User: A histidine, the residue through which the phosphocarrier protein HPr relays phosphate, sits at the edge of my binding site. The target is HPr from Spirochaetota: MKIELTVINKSGLHAKPASLIVETASRFKNTKINIIKNSSTINAKSILGILSLEANQGTSLVFEANGREENEALQALKNLFDLHFGELPGGKP

My starting design is a 66-residue minibinder: QERRESIEEALRLLEASRNGQARRFARSFRERLENGGDLDEVFEEPDQELFYFLRRALREEERRRQ

Predicted complex (target, then binder):
Amino acid sequence: MKIELTVINKSGLHAKPASLIVETASRFKNTKINIIKNSSTINAKSILGILSLEANQGTSLVFEANGREENEALQALKNLFDLHFGELPGGKP
Amino acid sequence: QERRESIEEALRLLEASRNGQARRFARSFRERLENGGDLDEVFEEPDQELFYFLRRALREEERRRQ
């Protein structure tokens, strides 16, 4: 199952958003979750993998979830992106 | 090499941590990268440690910004 999510945060998927993605994805122990950027695929449960994407503002990512919780996992990740990882546009003071 | 900006930020957060274990982990990880370490290797344990220390360092930084 796949969903496309766009990075809106001004600083991209830096340490805090990356950490939140791993934390969220890791809740779904019976589901494999991958992030696809261009032709690269990484494990959404790997902090090093996400940080290595260098996904800047405006980057579109495909999240792929396969497993028992695949719908719940993609919905949770979509909600996280919709909330902009708790960051305001233009960064938090 | 340019793809390291987010990793460099994460390491700087750990290096600024009050947690000595986090600082030691960051130094060891940085040395590995400087010695041409391959990020493609099986990194389950270092990945989990990076995540563990990074979460704590981020919470520490947010408390300072209140």

Reply: Its first and third helices supply most of the contacts, around target His14, Ile47 and Leu48. All structures and binding outcomes here are computed, with no experiment behind them. Each candidate mutates the best binder so far, the reference, and is compared with it.

User: Binder Leu39 grazes target Ser52. What happens to binding with Leu39→Arg?

Reply: Predicted binding gets weaker. Arginine finds no steady partner. Binder Phe43 and Pro46 gain contacts, but binder Asp47 loses hydrogen bonds to target Ser46 and Ile47, which probably costs more.

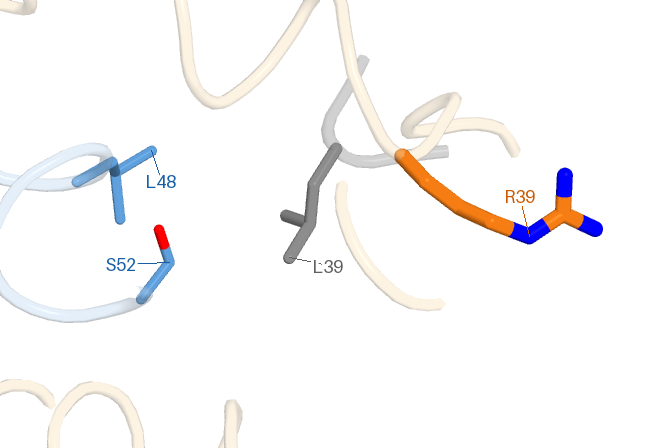
Leu39→Arg near target Leu48 and Ser52, with the old side chain gray, the new one orange and target residues blue. Each close-up shows one of several predicted models, with close polar atoms joined by dashes; a bond that most other predictions lack is treated as absent in the text.

User: Phe29, in the binder's second helix, rests on target Leu48. Is binding lost with Phe29→Glu?

Reply: Yes, predicted binding declines sharply, and no reliable pose emerges. A charge is probably unwelcome against that leucine.

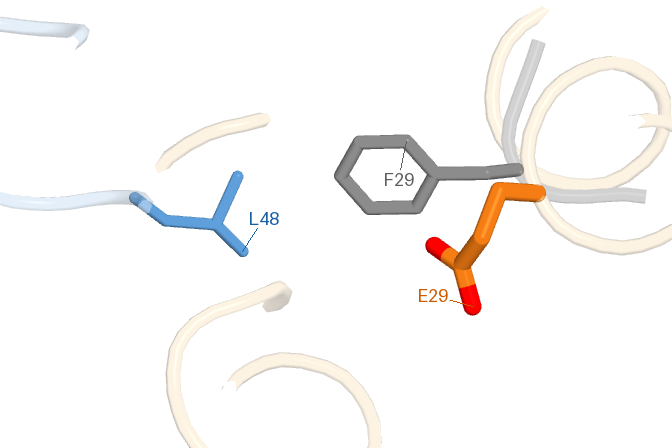
Phe29→Glu beside target Leu48.

User: Binder Glu5 makes a backbone hydrogen bond to target Glu54, while binder Leu54 and Leu58 together cover target Ala15, Lys16 and Ile47. Do Glu5→Arg, Leu54→Glu and Leu58→Met make a better binder?

Reply: No, a far worse one in the prediction, with no dependable placement. Burying a charge at binder position 54 is a plausible cause, though no mutation is isolated.

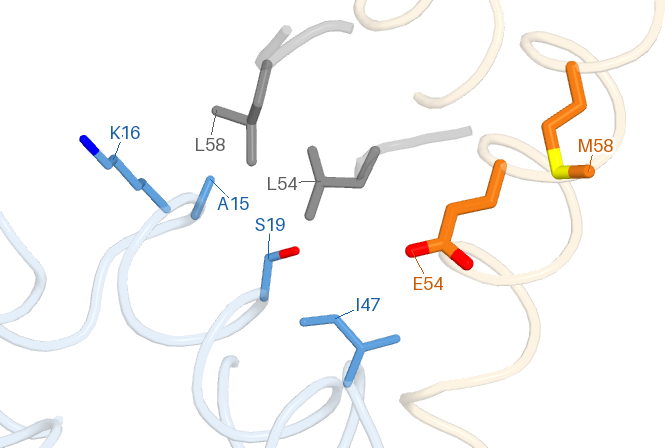
Leu54→Glu and Leu58→Met, overlaid on the reference pose, with target Ala15, Lys16, Ser19 and Ile47.

User: Binder Glu62 forms a salt bridge with target Lys16. Before I order Glu62→Leu, does it hurt binding?

Reply: Yes, modelled binding suffers badly, and the pose becomes uncertain. Leucine cannot pair with lysine's charge, so the bridge may anchor this end of the third helix.

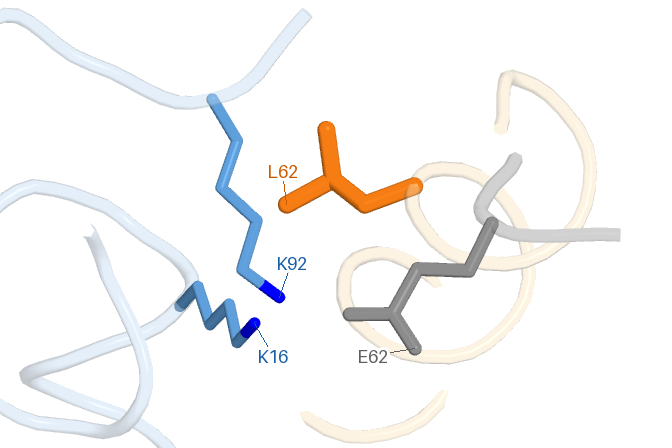
Glu62→Leu, overlaid on the reference pose, with target Lys16 and Lys92.

User: Binder Glu9 hydrogen-bonds to target His14 and the Ala15 backbone. Does Glu9→Leu, combined with Glu5→Ser and Leu54→Ala, leave binding unchanged?

Reply: No, predicted binding drops steeply, without a convincing complex. Lost hydrogen bonds and reduced nonpolar packing could both contribute.

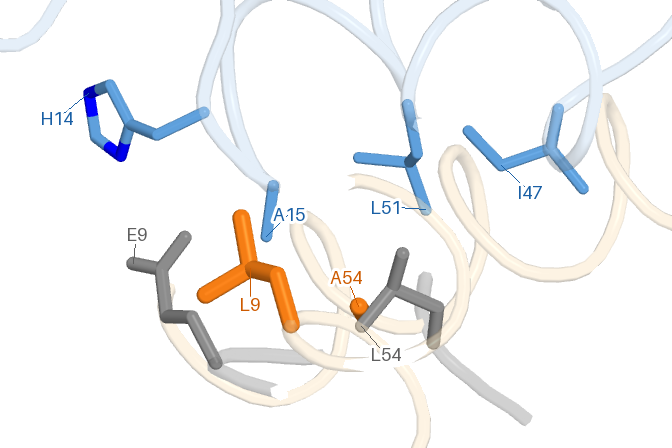
Glu9→Leu and Leu54→Ala, overlaid on the reference pose, with target His14, Ala15, Ile47 and Leu51.

User: Binder Phe51 lies against target Ser19, Val22, Glu23 and Ile47. How does Phe51→Val affect the bound state?

Reply: The modelled bound state is strongly destabilised, with no trustworthy arrangement. Valine is probably too short to span the two target helices as the ring does.

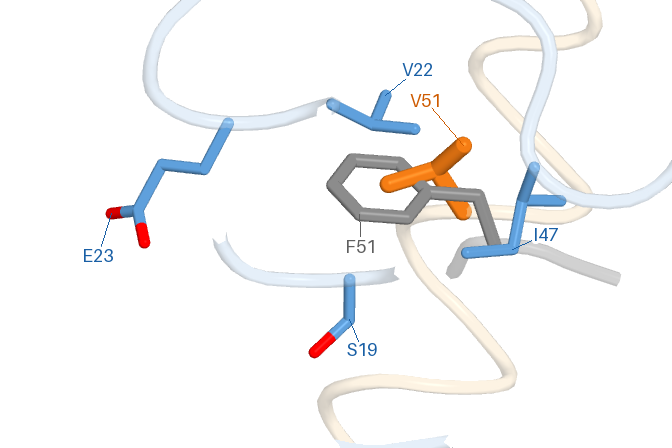
Phe51→Val with target Ser19, Val22, Glu23 and Ile47.

User: Binder Leu54 sits on target Ala15 and Ile47. What happens if we go with Leu54→Phe?

Reply: Predicted binding gets much weaker. The ring also reaches target Ser19 and Leu51, but binder Arg4 and Glu5 lose their hydrogen bonds to target Glu54, as does binder Glu9 to target His14. The extra bulk may displace the first helix.

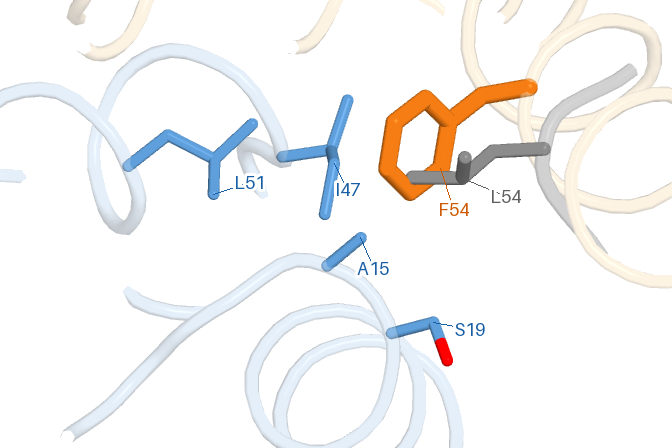
Leu54→Phe with target Ala15, Ser19, Ile47 and Leu51.

User: Binder Leu50 touches target Ile47 and Leu48. Is binding lost with Leu50→Phe?

Reply: No, a gain is predicted, and this candidate becomes the reference. The ring keeps both contacts and reaches target Leu51 in this model, probably covering the nonpolar patch more fully.

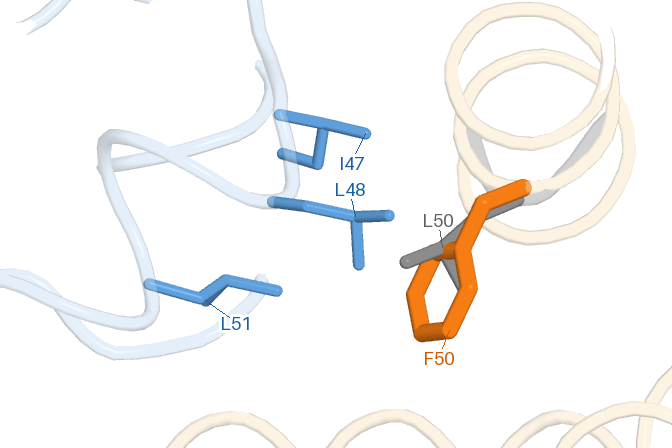
Leu50→Phe with target Ile47, Leu48 and Leu51.

User: Binder Glu2 has no steady contact, Glu5 sits near the like-charged target Glu54, and binder Ser6 bonds to that glutamate and touches target Leu51. Do Glu2→Ile, Glu5→Arg and Ser6→Tyr make a better binder?

Reply: Yes, the prediction says so, and all three join the reference. Ile2 brushes target Glu54, and Arg5 keeps the backbone bond without the repulsion. Tyr6 nestles among target Gly12, Leu13, His14, Leu51 and Glu54, hydrogen-bonding to Asn56 and the Ser11 backbone. That fit looks valuable, but this candidate cannot apportion credit.

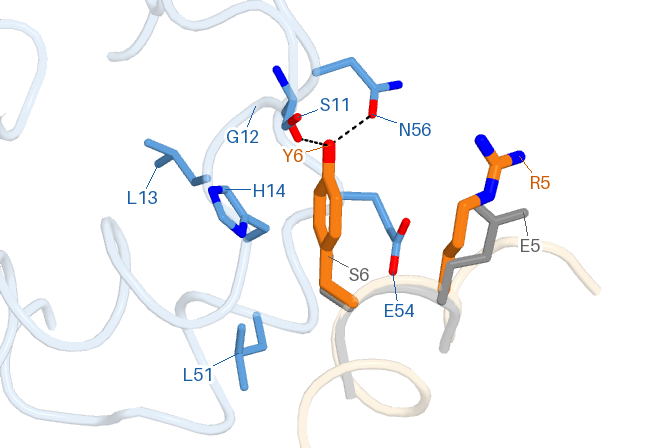
Ser6→Tyr and Glu5→Arg with target Ser11 through His14, Leu51, Glu54 and Asn56.

User: Binder Val42 now leans on target Leu48. Before I order Val42→Phe, does it hurt?

Reply: No, it is predicted to be essentially neutral, so valine stays. The ring only skims Leu48, while binder Phe43 picks up target Gly49, perhaps an even trade.

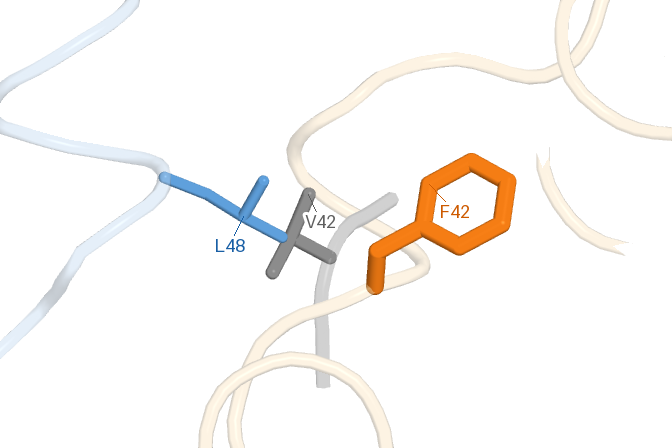
Val42→Phe beside target Leu48.

User: Binder Asp47 hydrogen-bonds to target Ser46 and the backbone of Ile47 and Leu48. Does Asp47→Gln leave binding unchanged?

Reply: No, computed binding goes down. Glutamine keeps the Ser46 bond and the packing but loses both backbone bonds. A short carboxylate probably better suits the exposed amides where this target helix begins.

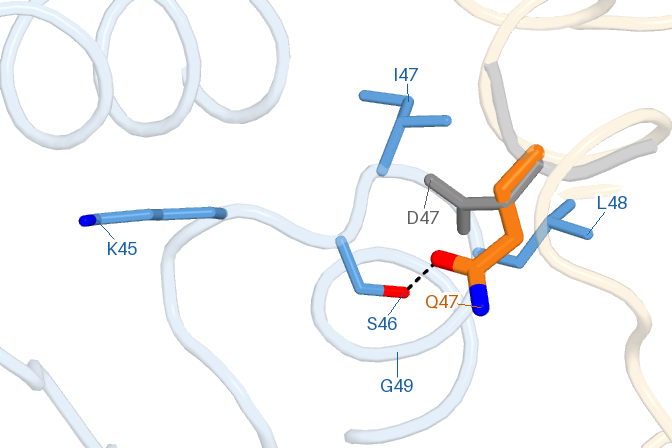
Asp47→Gln with target Lys45 through Gly49.

User: Binder Phe50 covers target Ile47 and Leu48, while binder Arg55 and Glu62 form salt bridges with target Glu23 and Lys16. How would you characterise Phe50→Leu, Arg55→Lys and Glu62→Ala together?

Reply: The modelled bound state is destabilised. Leu50 keeps both partners, Lys55 hardly reaches target Glu23, and Ala62 has no lasting contact. Undoing the earlier ring gain and losing both bridges may each contribute.

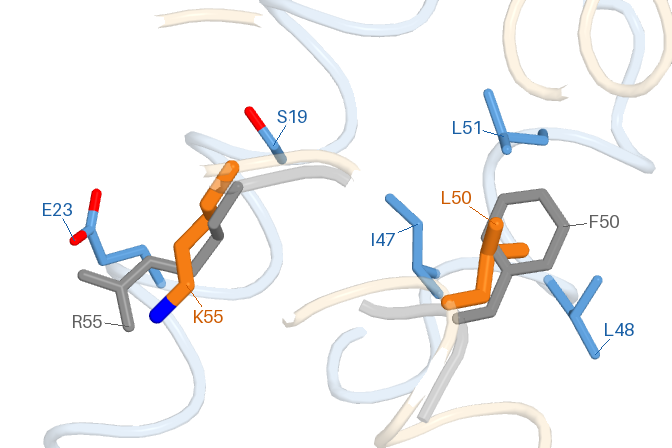
Phe50→Leu and Arg55→Lys with target Ser19, Glu23, Ile47, Leu48 and Leu51.

User: Binder Ile7 touches target Leu51, binder Val42 touches target Leu48, and binder Asp47 caps their helix. What happens with Ile7→Phe, Val42→Leu and Asp47→Ser?

Reply: Predicted binding gets far weaker, leaving the pose unresolved. A lost cap would fit the glutamine result, but crowding by the larger side chains is also possible.

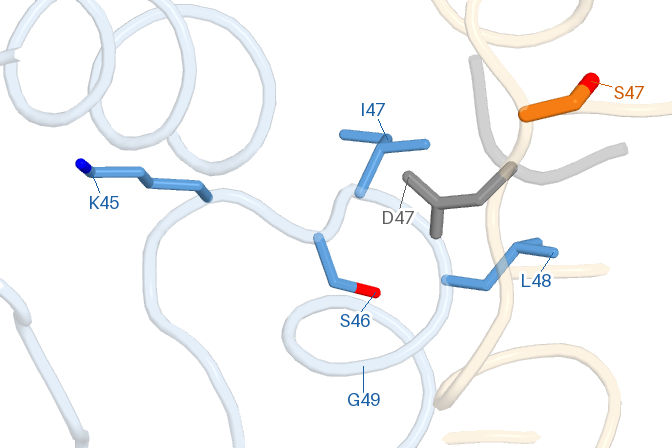
Asp47→Ser, overlaid on the reference pose, with target Lys45 through Gly49.

User: Binder Phe51 still contacts target Ser19, Val22, Glu23 and Ile47. Is binding lost with Phe51→Tyr?

Reply: No, it is preserved in the prediction, and phenylalanine stays. Tyrosine keeps all those contacts except Glu23. Alongside the valine result, this suggests that the ring is what matters.

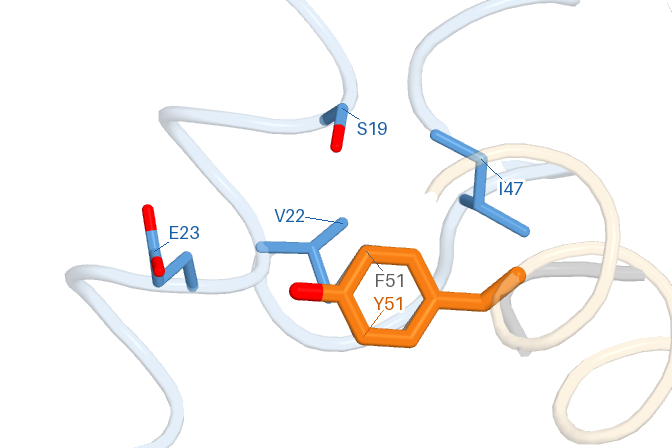
Phe51→Tyr with target Ser19, Val22, Glu23 and Ile47.

User: Binder Tyr6 lies along the target's His14 loop, bonding to Ser11 and Asn56. Does Tyr6→Phe make a better binder?

Reply: No, a much worse one is predicted, with no settled pose. Only the hydroxyl is removed, so its hydrogen bonding probably secures the ring.

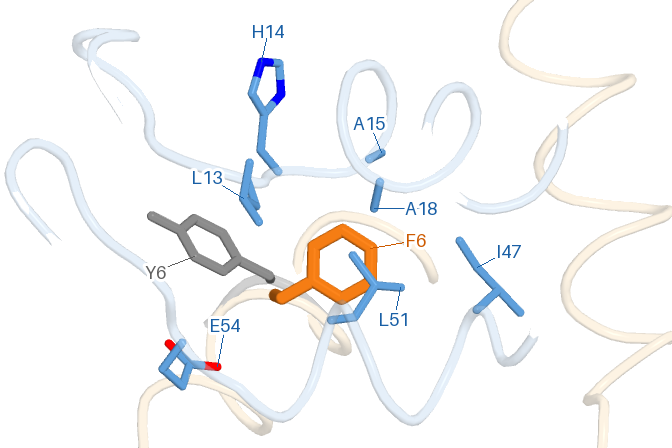
Tyr6→Phe, overlaid on the reference pose, with target residues including Leu13, His14, Leu51 and Glu54.

User: Binder Arg4 makes a backbone hydrogen bond to target Glu54. Before Arg4→Lys goes on the order sheet, does it hurt?

Reply: No, expected binding is about the same, and arginine stays. Lysine only brushes target Ser52 and Glu54, suggesting that this loop's bond is dispensable.

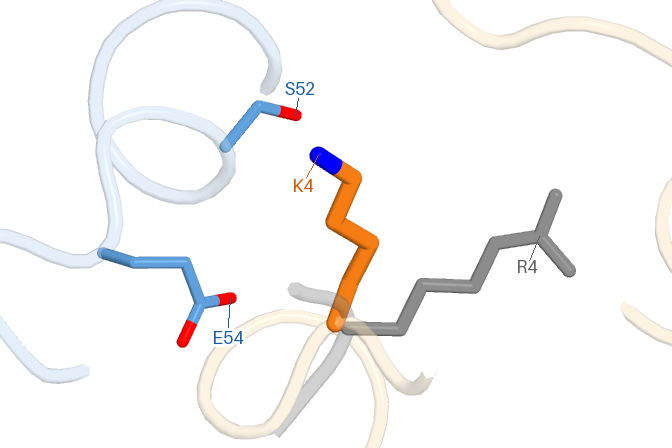
Arg4→Lys near target Ser52 and Glu54.

User: Binder Pro46 has no steady target contact. Does Pro46→Asn leave binding unchanged?

Reply: No, predicted binding goes up, making this the reference. Asparagine grazes target Leu48, and binder Asp47 stops packing against that leucine, so the contacts don't explain the gain. Removing proline may relax the third helix.

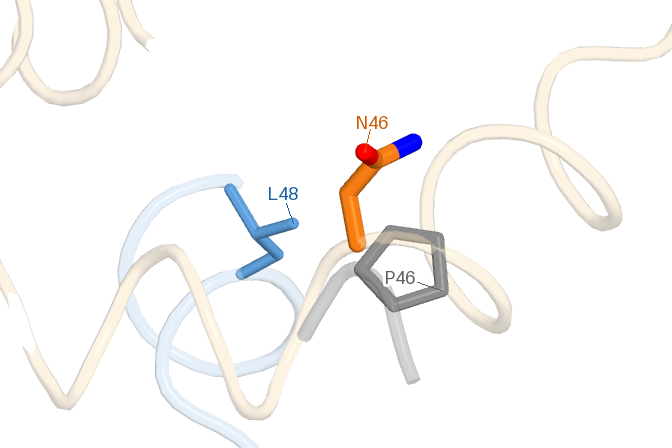
Pro46→Asn near target Leu48.

User: Binder Glu8 also lacks a target partner. What does Glu8→Tyr do to the bound state?

Reply: Its computed stability is roughly unaltered, so glutamate stays. Tyrosine finds no partner either, and binder Glu9 lets go of target His14 and Ala15, suggesting those contacts are not essential here.

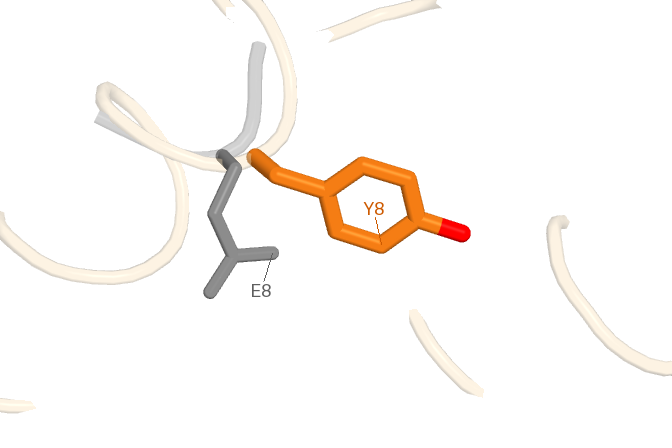
Glu8→Tyr, with no target residue close enough to draw.

User: Which design is best overall?

Reply: The one carrying Glu2→Ile, Glu5→Arg, Ser6→Tyr, Pro46→Asn and Leu50→Phe, which has a confidently modelled interface and far better predicted binding than the start: QIRRRYIEEALRLLEASRNGQARRFARSFRERLENGGDLDEVFEENDQEFFYFLRRALREEERRRQ

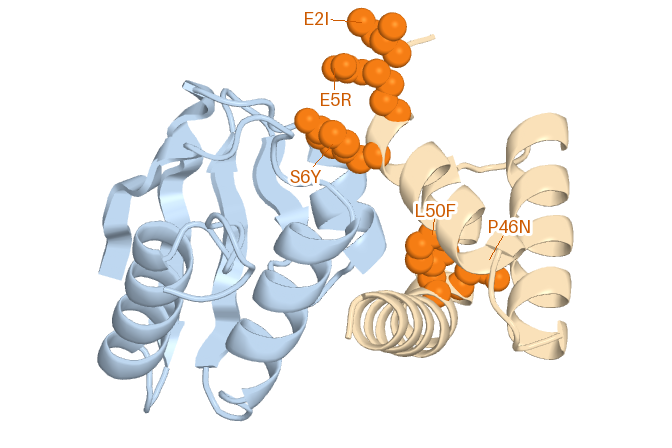
The final complex, with the target pale blue, the binder pale orange and side chains that differ from the start as orange spheres.

User: What does this target want from a binder?

Reply: The predictions favor nonpolar cover for target Ile47, Leu48 and Leu51, supplied by binder Ile7, Phe29, Phe43 and Phe50. Beside these, they favor an aromatic ring at binder position 51 and a moderately sized leucine at 54.

The favored polar anchors are binder Tyr6, bonding to target Ser11 and Asn56, binder Asp47 capping the target helix, and binder Glu62 paired with target Lys16. Asparagine is preferred to proline at binder position 46.

On the binder, the predictions argue against glutamate at 29, arginine at 39, a small side chain at 51, extra bulk at 54, and stripping any anchor of its hydroxyl or carboxylate.